# Design review: an antibody Fv against the toxin RelE

Target, the addiction module toxin RelE from the Parcubacteria group (possibly a single domain of it): MTLWHIEFSEEAENDVESLDKAIRKRVFNTLERLETHFDDMVPMPLGGLWKGFFKLRVGDWRIIHKVRTIENVLMIHYIDRGDKIYKRKK

Starting Fv: VH: QVKLVESGGGVVQPGRSLRLSCEASGFGQPPPNNHWVRQAPGKGLEWVAVIKADGNKKYYADSVKGRFTISRDNSKNTVFMQMDSLRAEDTAVYYCHRYTKVPGKLLDYWGQGTLVTVSS VL: DIQMTQSPSTLSASVGDRVTITCRASQSILGALAWYQQKAGKAPKLLIYKTSILYSGVPSRFSGSGSETDFTLTISSLQPDDVATYYCQQEILRYYTFGQGTKVEIK

In silico complex, binder last:
């Protein structure tokens, strides 16, 4: 049985702490769906400098994550507004 | 074998300071995150502070922010908490807590606690 | 902040009884839920982490379950050694939040 679990980078922890409560709740609900239904979701891979990363959308916000298949970990790297997130360091 | 030993507790008047120490032994690896958790007499557990593994990031509960400072001396494998402007509500047993995730297991460590009593 | 609401506050049961303690988070914690046992005068001991994973050395009569915001610790057959106070704890991010505790007693 494959069980995925969410882990946060230090940058993603900072990003979560900066969200207002309503947005934080929506982000966590989306991450729970990702964790629970990962095998059923359509991936949104990124290219270019972000090759190997994936995104999720939550309204105007984006969640950048990477899959660590051996550990069954979904590593959350960044959570930011869509117009800002691709300016972050990889 | 990791062992955590807290020290530095005592009885002080309000407005005074204390410095707590958490000494770890048996470590041969980089230090993990180190937490302080307190428990007032007859009450539940309350998280107080953390110093992250990299030593640069520190976070505090709102109830102690600005009064307590967590720090670390890696040469002595010791975490400190400087407690300034102590109040009666800071009276508690203070525990040092660490856990380490390694592939295939989690290792959870608590010290025995040190009592801080703030009373006039 | 994420609040953890634990119930009941006190529970009295007989040896051999099935005991259930509940914990509710104010928002999803992605299964980052631990259960601790604390006996009088002692530091807490980890029983279960990540909702349902039994910590090393913990008797198999302890089990955890739950999803999203609602979590349960179960003792399948209460033993005298289980007299203690039990705390749920979230650790999804860099800080902990504890429930207020459940004191378990033998009738």
């Amino acid at each position: 049985m494959t069980l995925w679990h969410i882990e946060f980078s230090e940058e993603a922890e900072n990003d979560v702490e900066s969200l207002d409560k309503a947005i934080r709740k929506r982000v966590f609900n989306t991450l729970e769906r990702l964790e629970t239904h990962f095998d059923d979701m359509v991936p949104m891979p990124l290219g270019g400098l972000w090759k190997g990363f994936f995104k999720l959308r939550v309204g105007d916000w984006r969640i950048i994550h990477k899959v660590r298949t051996i550990e069954n970990v979904l590593m959350i790297h960044y959570i930011d507004r869509g117009d800002k997130i691709y300016k972050r360091k990889k | 074998q990791v062992k955590l030993v807290e020290s530095g507790g005592g009885v002080v008047q309000p407005g005074r300071s204390l410095r707590l120490s958490c000494e770890a032994s048996g470590f041969g690896q980089p230090p993990p995150n180190n937490h302080w958790v307190r428990q007032a007499p007859g009450k539940g557990l309350e998280w107080v502070a953390v110093i992250k593994a990299d030593g640069n990031k520190k976070y505090y509960a709102d109830s102690v922010k600005g009064r307590f400072t967590i720090s670390r001396d890696n040469s002595k494998n010791t975490v400190f908490m400087q407690m300034d402007s102590l109040r009666a509500e800071d009276t508690a047993v203070y525990y040092c807590h660490r856990y380490t995730k390694v592939p295939g297991k989690l290792l959870d460590y608590w010290g025995q606690g040190t009592l801080v009593t703030v009373s006039s | 902040d994420i609040q953890m609401t634990q119930s009941p506050s006190t529970l009295s049961a007989s040896v051999g009884d099935r005991v259930t303690i509940t914990c509710r988070a104010s928002q999803s914690i992605l299964g980052a839920l631990a259960w601790y046992q604390q006996k009088a005068g002692k530091a807490p001991k980890l029983l279960i982490y990540k909702t349902s994973i039994l910590y090393s050395g913990v008797p198999s009569r302890f089990s955890g379950s739950g999803s999203e915001t609602d979590f349960t610790l179960t003792i399948s057959s209460l033993q005298p050694d289980d007299v203690a106070t039990y705390y749920c704890q979230q650790e999804i991010l860099r800080y902990y939040t504890f429930g207020q505790g459940t004191k378990v007693e033998i009738k």

Residues are numbered sequentially along each chain, not by an antibody scheme, and binder residues carry a VH or VL label. Structures and binding changes alike were computed rather than measured, reflecting how a structure prediction model rated each variant's interface.

## The site

The site on RelE combined a strand running from H5 to F8 with neighbouring helical surfaces. Target I6 and F8 formed a hydrophobic patch with the helical residues F28 and L31, bordered by the acidic E10, E13, E17, E32 and E35. The target's N-terminal residues and its loop at I70 and E71 lay to one side.

In the starting Fv, VL L30, I92 and L93 met the hydrophobic patch. VL R94 and VH K52 formed salt bridges with target E13, and VL K50 paired with target E35. This Fv was the first parent sequence, meaning the best design so far, against which a mutant was compared.

## CDR-H3 and the light chain at the strand and helices

With VH K101W + VL L93F, computed binding went up. In CDR-H3, VH K101 had made no steady contact, whereas the tryptophan lay against target L3, H5 and V73 and hydrogen-bonded to H5. In CDR-L3, VL F93 kept the leucine's contacts with target F8 and V16 and added E13. The pose shifted, with VH Y59 gaining a hydrogen bond to target E10 and VH K52 losing its salt bridge to E13. Both aromatic rings plausibly buried more surface, but their contributions could not be separated. This mutant became the parent sequence.

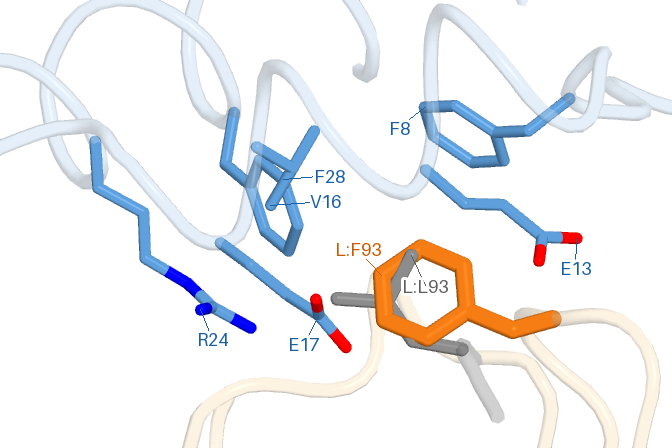
VL L93F beside target F8, E13, V16 and F28, with the old side chain gray, the new one orange and target residues blue. Here and below, any dashes link polar atoms that lie close in one sampled model; only those that persist from model to model count as bonds in the text.

VL L30S, in CDR-L1, sent computed binding far down. The leucine had reached target I6, F8, F28, L31 and E32, spanning strand and helix, while serine met only F28. Nearby, VL S28 lost target F28 and VL I92 lost target F8. A small polar side chain probably left the hydrophobic patch poorly covered, and the edit was dropped.

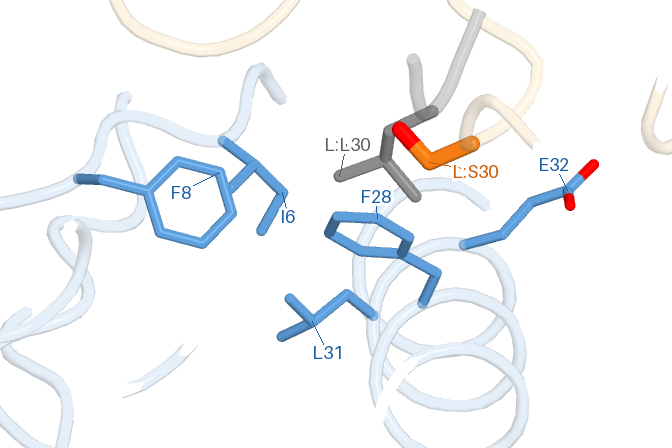
VL L30S with target I6, F8, F28, L31 and E32.

Computed binding fell steeply for VH W101Q + VL I92F. Glutamine still rested against target H5 but lacked the tryptophan's hydrogen bond and its contacts with L3 and V73. In CDR-L3, the phenylalanine kept target F28 and gave up F8. A new salt bridge from VL R94 to target E17 did not compensate. Either loss of nonpolar contact could have mattered, and neither edit was kept.

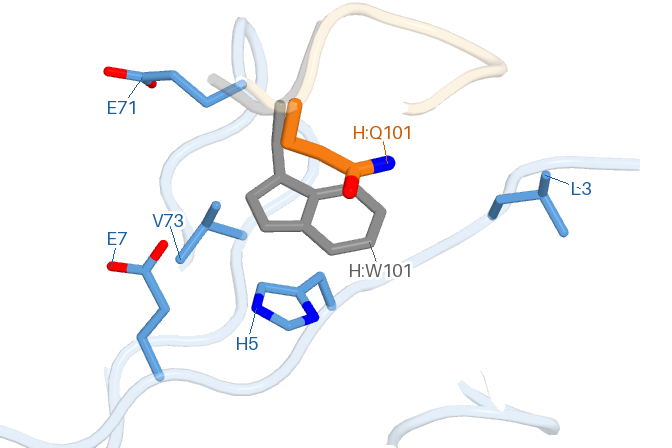
VH W101Q with target L3, H5, E7, E71 and V73.

The mutant VL I92M + VL F93K lowered computed binding. Methionine preserved the isoleucine's contacts with target F8 and F28. Lysine stayed beside target E13 and formed a salt bridge with E17, but lost the ring's contacts with F8 and V16, while VL Q27 lost a hydrogen bond to target R24. The contacts pointed toward the lysine as the cause, although the pair did not isolate it. The parent sequence stood.

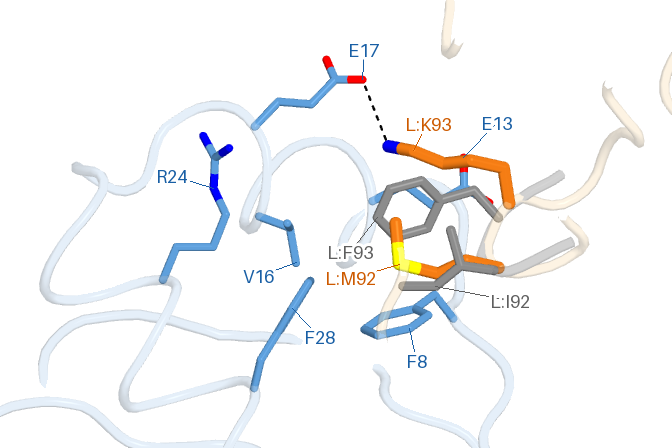
VL I92M + VL F93K with target F8, E13, V16, E17 and F28.

VL F93R alone took computed binding down a long way. Like lysine, arginine traded target F8 and V16 for a salt bridge with E17. VL I92 also lost target F28, and the framework residue VL E68 lost a salt bridge with target K25. Despite the surrounding glutamates, this position appeared to need hydrophobic bulk, perhaps because a surface ion pair barely repays the cost of removing water from its charges. Phenylalanine was retained.

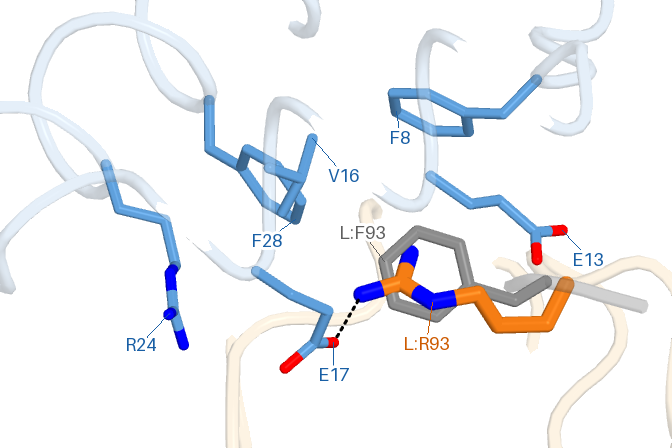
VL F93R with target F8, E13, V16 and E17.

For VL S28Y + VL L30N, the drop in computed binding was large. Tyrosine kept the serine's contact with target F28 and added K25. Asparagine touched target F28 and hydrogen-bonded to the backbone of E32, but no longer reached I6, F8 or L31. Since asparagine is close to leucine in size, the result suggested that VL position 30 needed nonpolar character too, though the tyrosine may have contributed. Both edits were discarded.

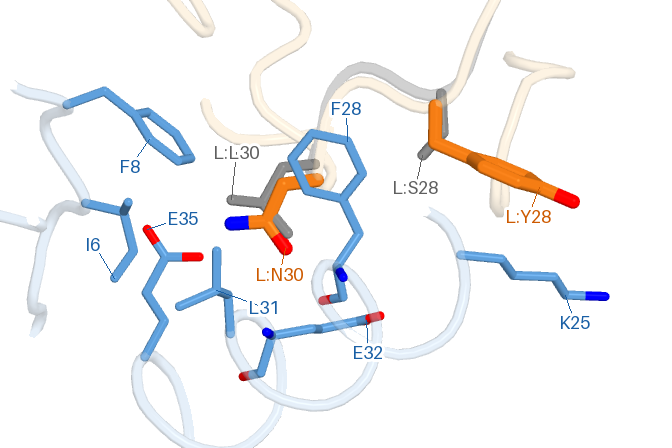
VL S28Y + VL L30N with target I6, F8, K25, F28, L31 and E32.

## The heavy chain near the target's N-terminus and I70 loop

VH G104I, in CDR-H3, raised computed binding. Glycine had only grazed target L3 and N72, and isoleucine only grazed M1 and L3, so its own contacts explained little. Next door, however, VH P103 gained a backbone-to-backbone hydrogen bond with target L3. VL I92 picked up target I6 as VL L30 released it, and VL F93 reached target F28. Hydrogen bonds from VH Y59 to target E10 and from VL Q27 to target R24 disappeared. Replacing flexible glycine with a branched residue may have favored a loop shape suited to backbone pairing. The edit was carried forward into the new parent sequence.

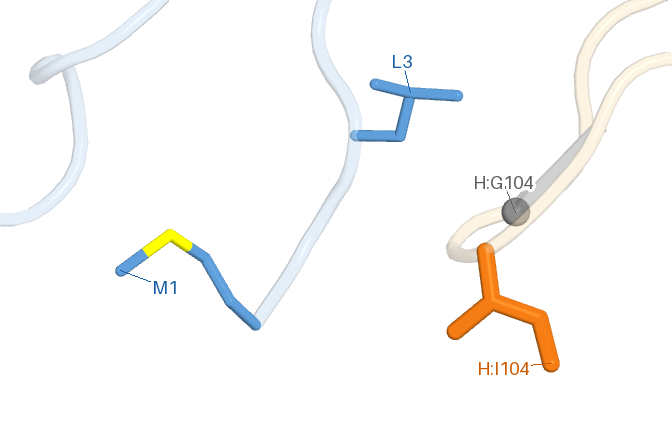
VH G104I with target M1 and L3.

Computed binding stayed about level with VH P30R. This CDR-H1 proline had no steady contact, and arginine merely brushed target I70 and E71. The position seemed too peripheral for a positive charge to profit from the nearby glutamate, and the edit was not adopted.

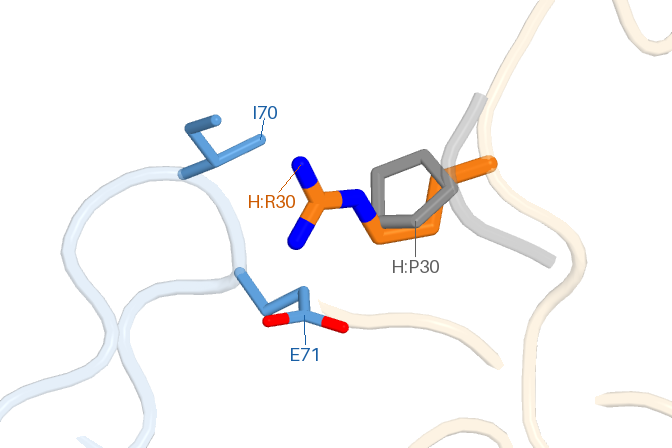
VH P30R with target I70 and E71.

After VH P103G, computed binding went down. The proline's backbone had hydrogen-bonded to target L3 and N72, whereas glycine made only glancing contact with I70, E71 and N72. The light chain's hydrophobic contacts rearranged, and VL R94 lost a salt bridge with target E10. Glycine has the backbone atoms needed for the same hydrogen bonds, so proline's value probably lay in holding them in place. Proline stayed.

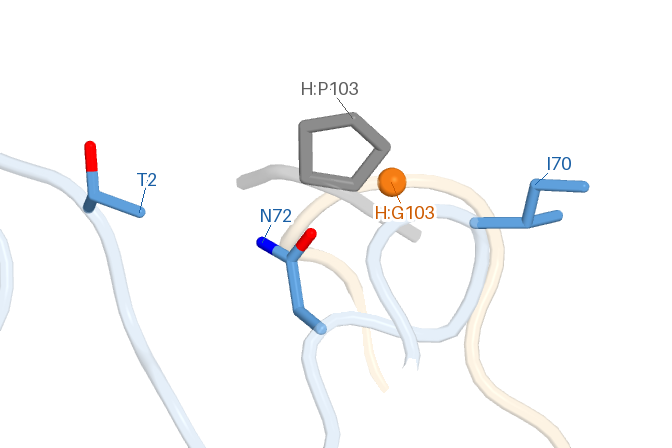
VH P103G with target T2, I70 and N72.

## The hydrophobic patch and the CDR-H3 tip

VL L30S + VL A32Q brought computed binding down sharply. Serine again held only target F28, giving up F8, L31 and E32. Glutamine added a hydrogen bond to target E35 where alanine had made no steady contact. That polar bond at the rim apparently could not replace the leucine's packing, and the parent sequence was unchanged.

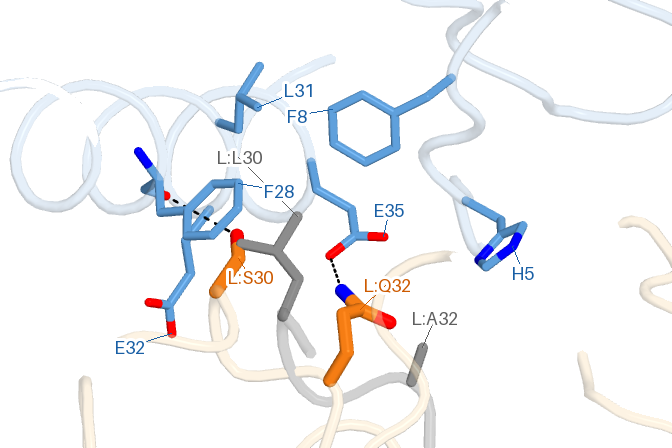
VL L30S + VL A32Q with target F8, F28, L31, E32 and E35.

With VH V102S + VH P103G, computed binding declined. Valine had been in marginal contact with target N72, and serine had no steady partner. Glycine again lost the backbone hydrogen bonds to target L3 and N72. The outcome resembled that of VH P103G alone, so the serine showed no clear effect of its own. Neither edit was carried forward.

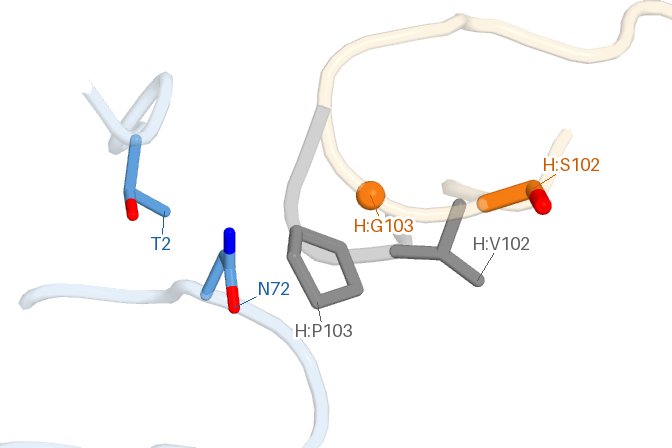
VH V102S + VH P103G with target T2 and N72.

VL I92F by itself produced a large fall in computed binding. Isoleucine had sat against target I6 and F8, while phenylalanine met F8 and F28. Around it, VL L30 lost target F8, VL F93 lost target F28, and VL R94 lost its salt bridge with target E10. The larger ring probably crowded its neighbours, which suggested that shape mattered here as well as hydrophobicity. It also meant that the earlier fall with VH W101Q + VL I92F could not be assigned to removing the tryptophan. Isoleucine was kept.

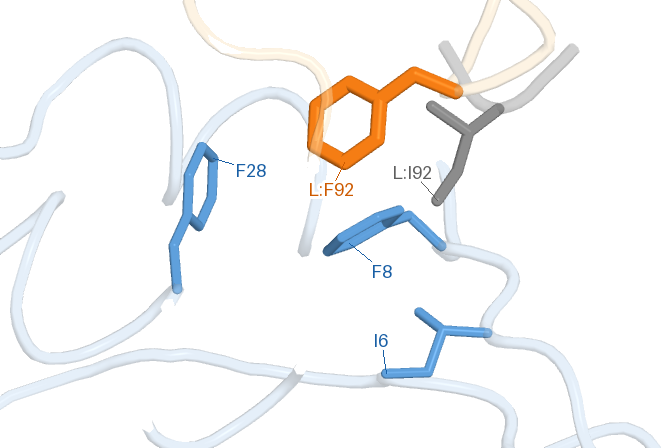
VL I92F with target I6, F8 and F28.

When VL L30S was made alone in the parent sequence carrying VH G104I, computed binding went far down. Contacts with target F8, L31 and E32 vanished, leaving only F28. VL Q27 regained its hydrogen bond to target R24 and VL F93 regained target V16, without rescuing the mutant. The leucine thus mattered in both backgrounds, and it remained.

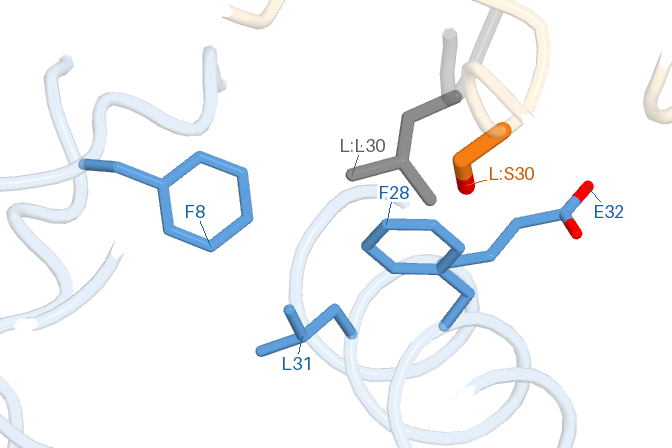
VL L30S with target F8, F28, L31 and E32.

Computed binding dropped heavily with VH P103G + VL G31L. The CDR-H3 backbone hydrogen bonds were lost as before. In CDR-L1, the new leucine only skimmed target E35 and T36, where glycine had no steady contact, while VL L30 lost target F8 and VL I92 lost target I6. The fall exceeded that for VH P103G alone, suggesting that bulk at VL position 31 disturbed the adjacent packing. The pair was set aside.

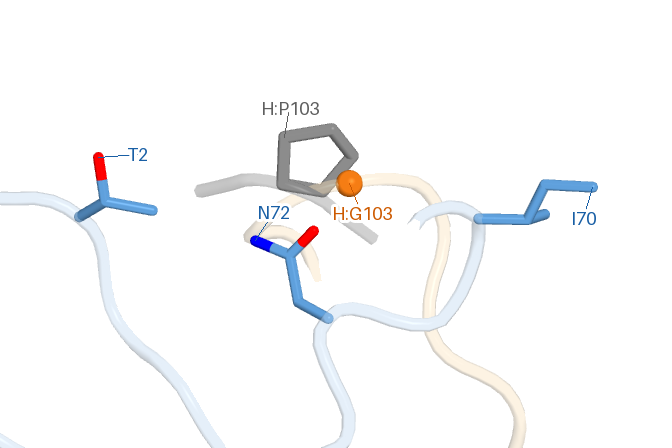
VH P103G with target T2, I70 and N72.

VH L106W moved computed binding down. The leucine, in CDR-H3, had no steady contact, whereas tryptophan lay against target H5, and VH W101 gained a hydrogen bond to the backbone of target E71. However, VH P103 lost its backbone pairing with target L3, VL I92 lost target I6, and VL R94 lost a backbone hydrogen bond to target E13. Accommodating the ring seemed to cost more than its contact returned, and the edit was left out.

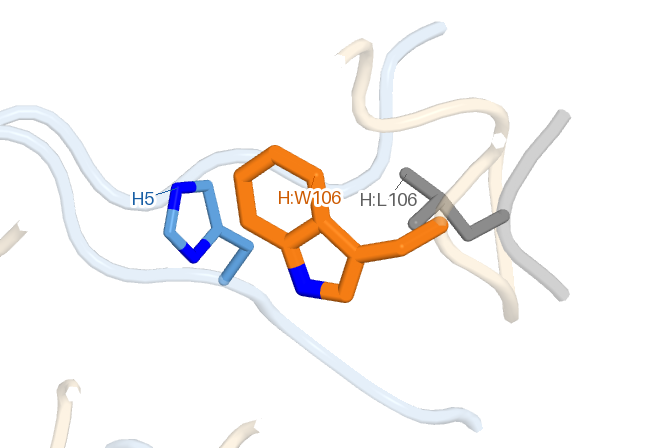
VH L106W with target H5.

For VH P103G + VL I92F, computed binding went down by a wide margin. Glycine replaced the proline's backbone hydrogen bonds with faint contacts to target H5, I70, E71 and N72. Phenylalanine again exchanged target I6 for F28, with VL L30 losing target F8 and VL F93 losing target F28. Each edit had lowered computed binding alone, and the combination was not kept.

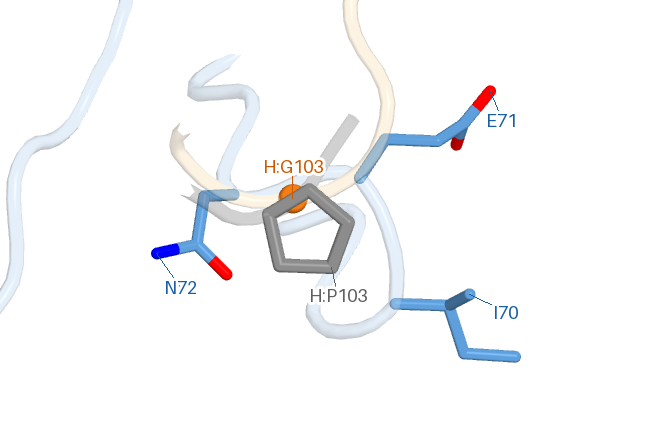
VH P103G with target I70, E71 and N72, the old binder laid onto the new pose.

## The whole interface

The best design carried VH K101W + VH G104I + VL L93F. Its computed binding was far above that of the starting Fv, and its interface was predicted with moderate confidence.

Final Fv: VH: QVKLVESGGGVVQPGRSLRLSCEASGFGQPPPNNHWVRQAPGKGLEWVAVIKADGNKKYYADSVKGRFTISRDNSKNTVFMQMDSLRAEDTAVYYCHRYTWVPIKLLDYWGQGTLVTVSS VL: DIQMTQSPSTLSASVGDRVTITCRASQSILGALAWYQQKAGKAPKLLIYKTSILYSGVPSRFSGSGSETDFTLTISSLQPDDVATYYCQQEIFRYYTFGQGTKVEIK

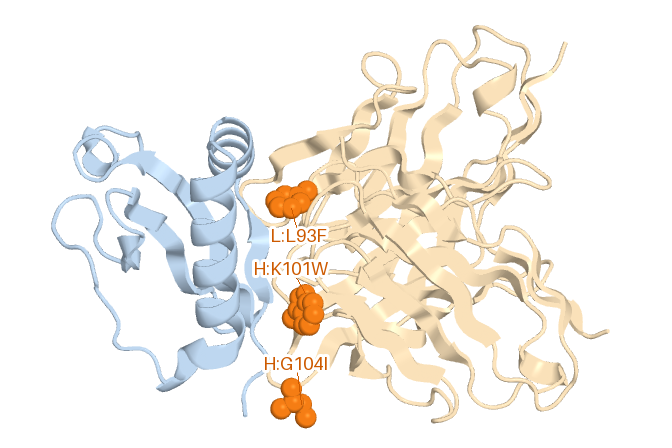
The final complex, with the target pale blue, the binder pale orange and side chains that differ from the start as orange spheres.

The predictions favored a closely fitted hydrophobic cluster over target I6, F8, F28 and L31, made of leucine at VL 30, isoleucine at VL 92 and phenylalanine at VL 93. Complementary charges surrounded it in the final model, although none of these positions was edited. VL R94 paired with target E10 and E13, VL K50 with target E35, VH K52 with target E7, VH K57 with target E11, and VH D54 with target R68.

In CDR-H3, the predictions favored proline at VH 103 and isoleucine at VH 104 over glycine, probably to hold the backbone against target L3 and N72. Tryptophan at VH 101 covered target L3 and H5, though its contribution was never isolated.

The changes to avoid, on these predictions, were small polar residues at VL 30, positive charges at VL 93, phenylalanine at VL 92, glycine at VH 103, tryptophan at VH 106 and probably added bulk at VL 31. New salt bridges or hydrogen bonds at the rim did not make up for lost hydrophobic packing or backbone pairing.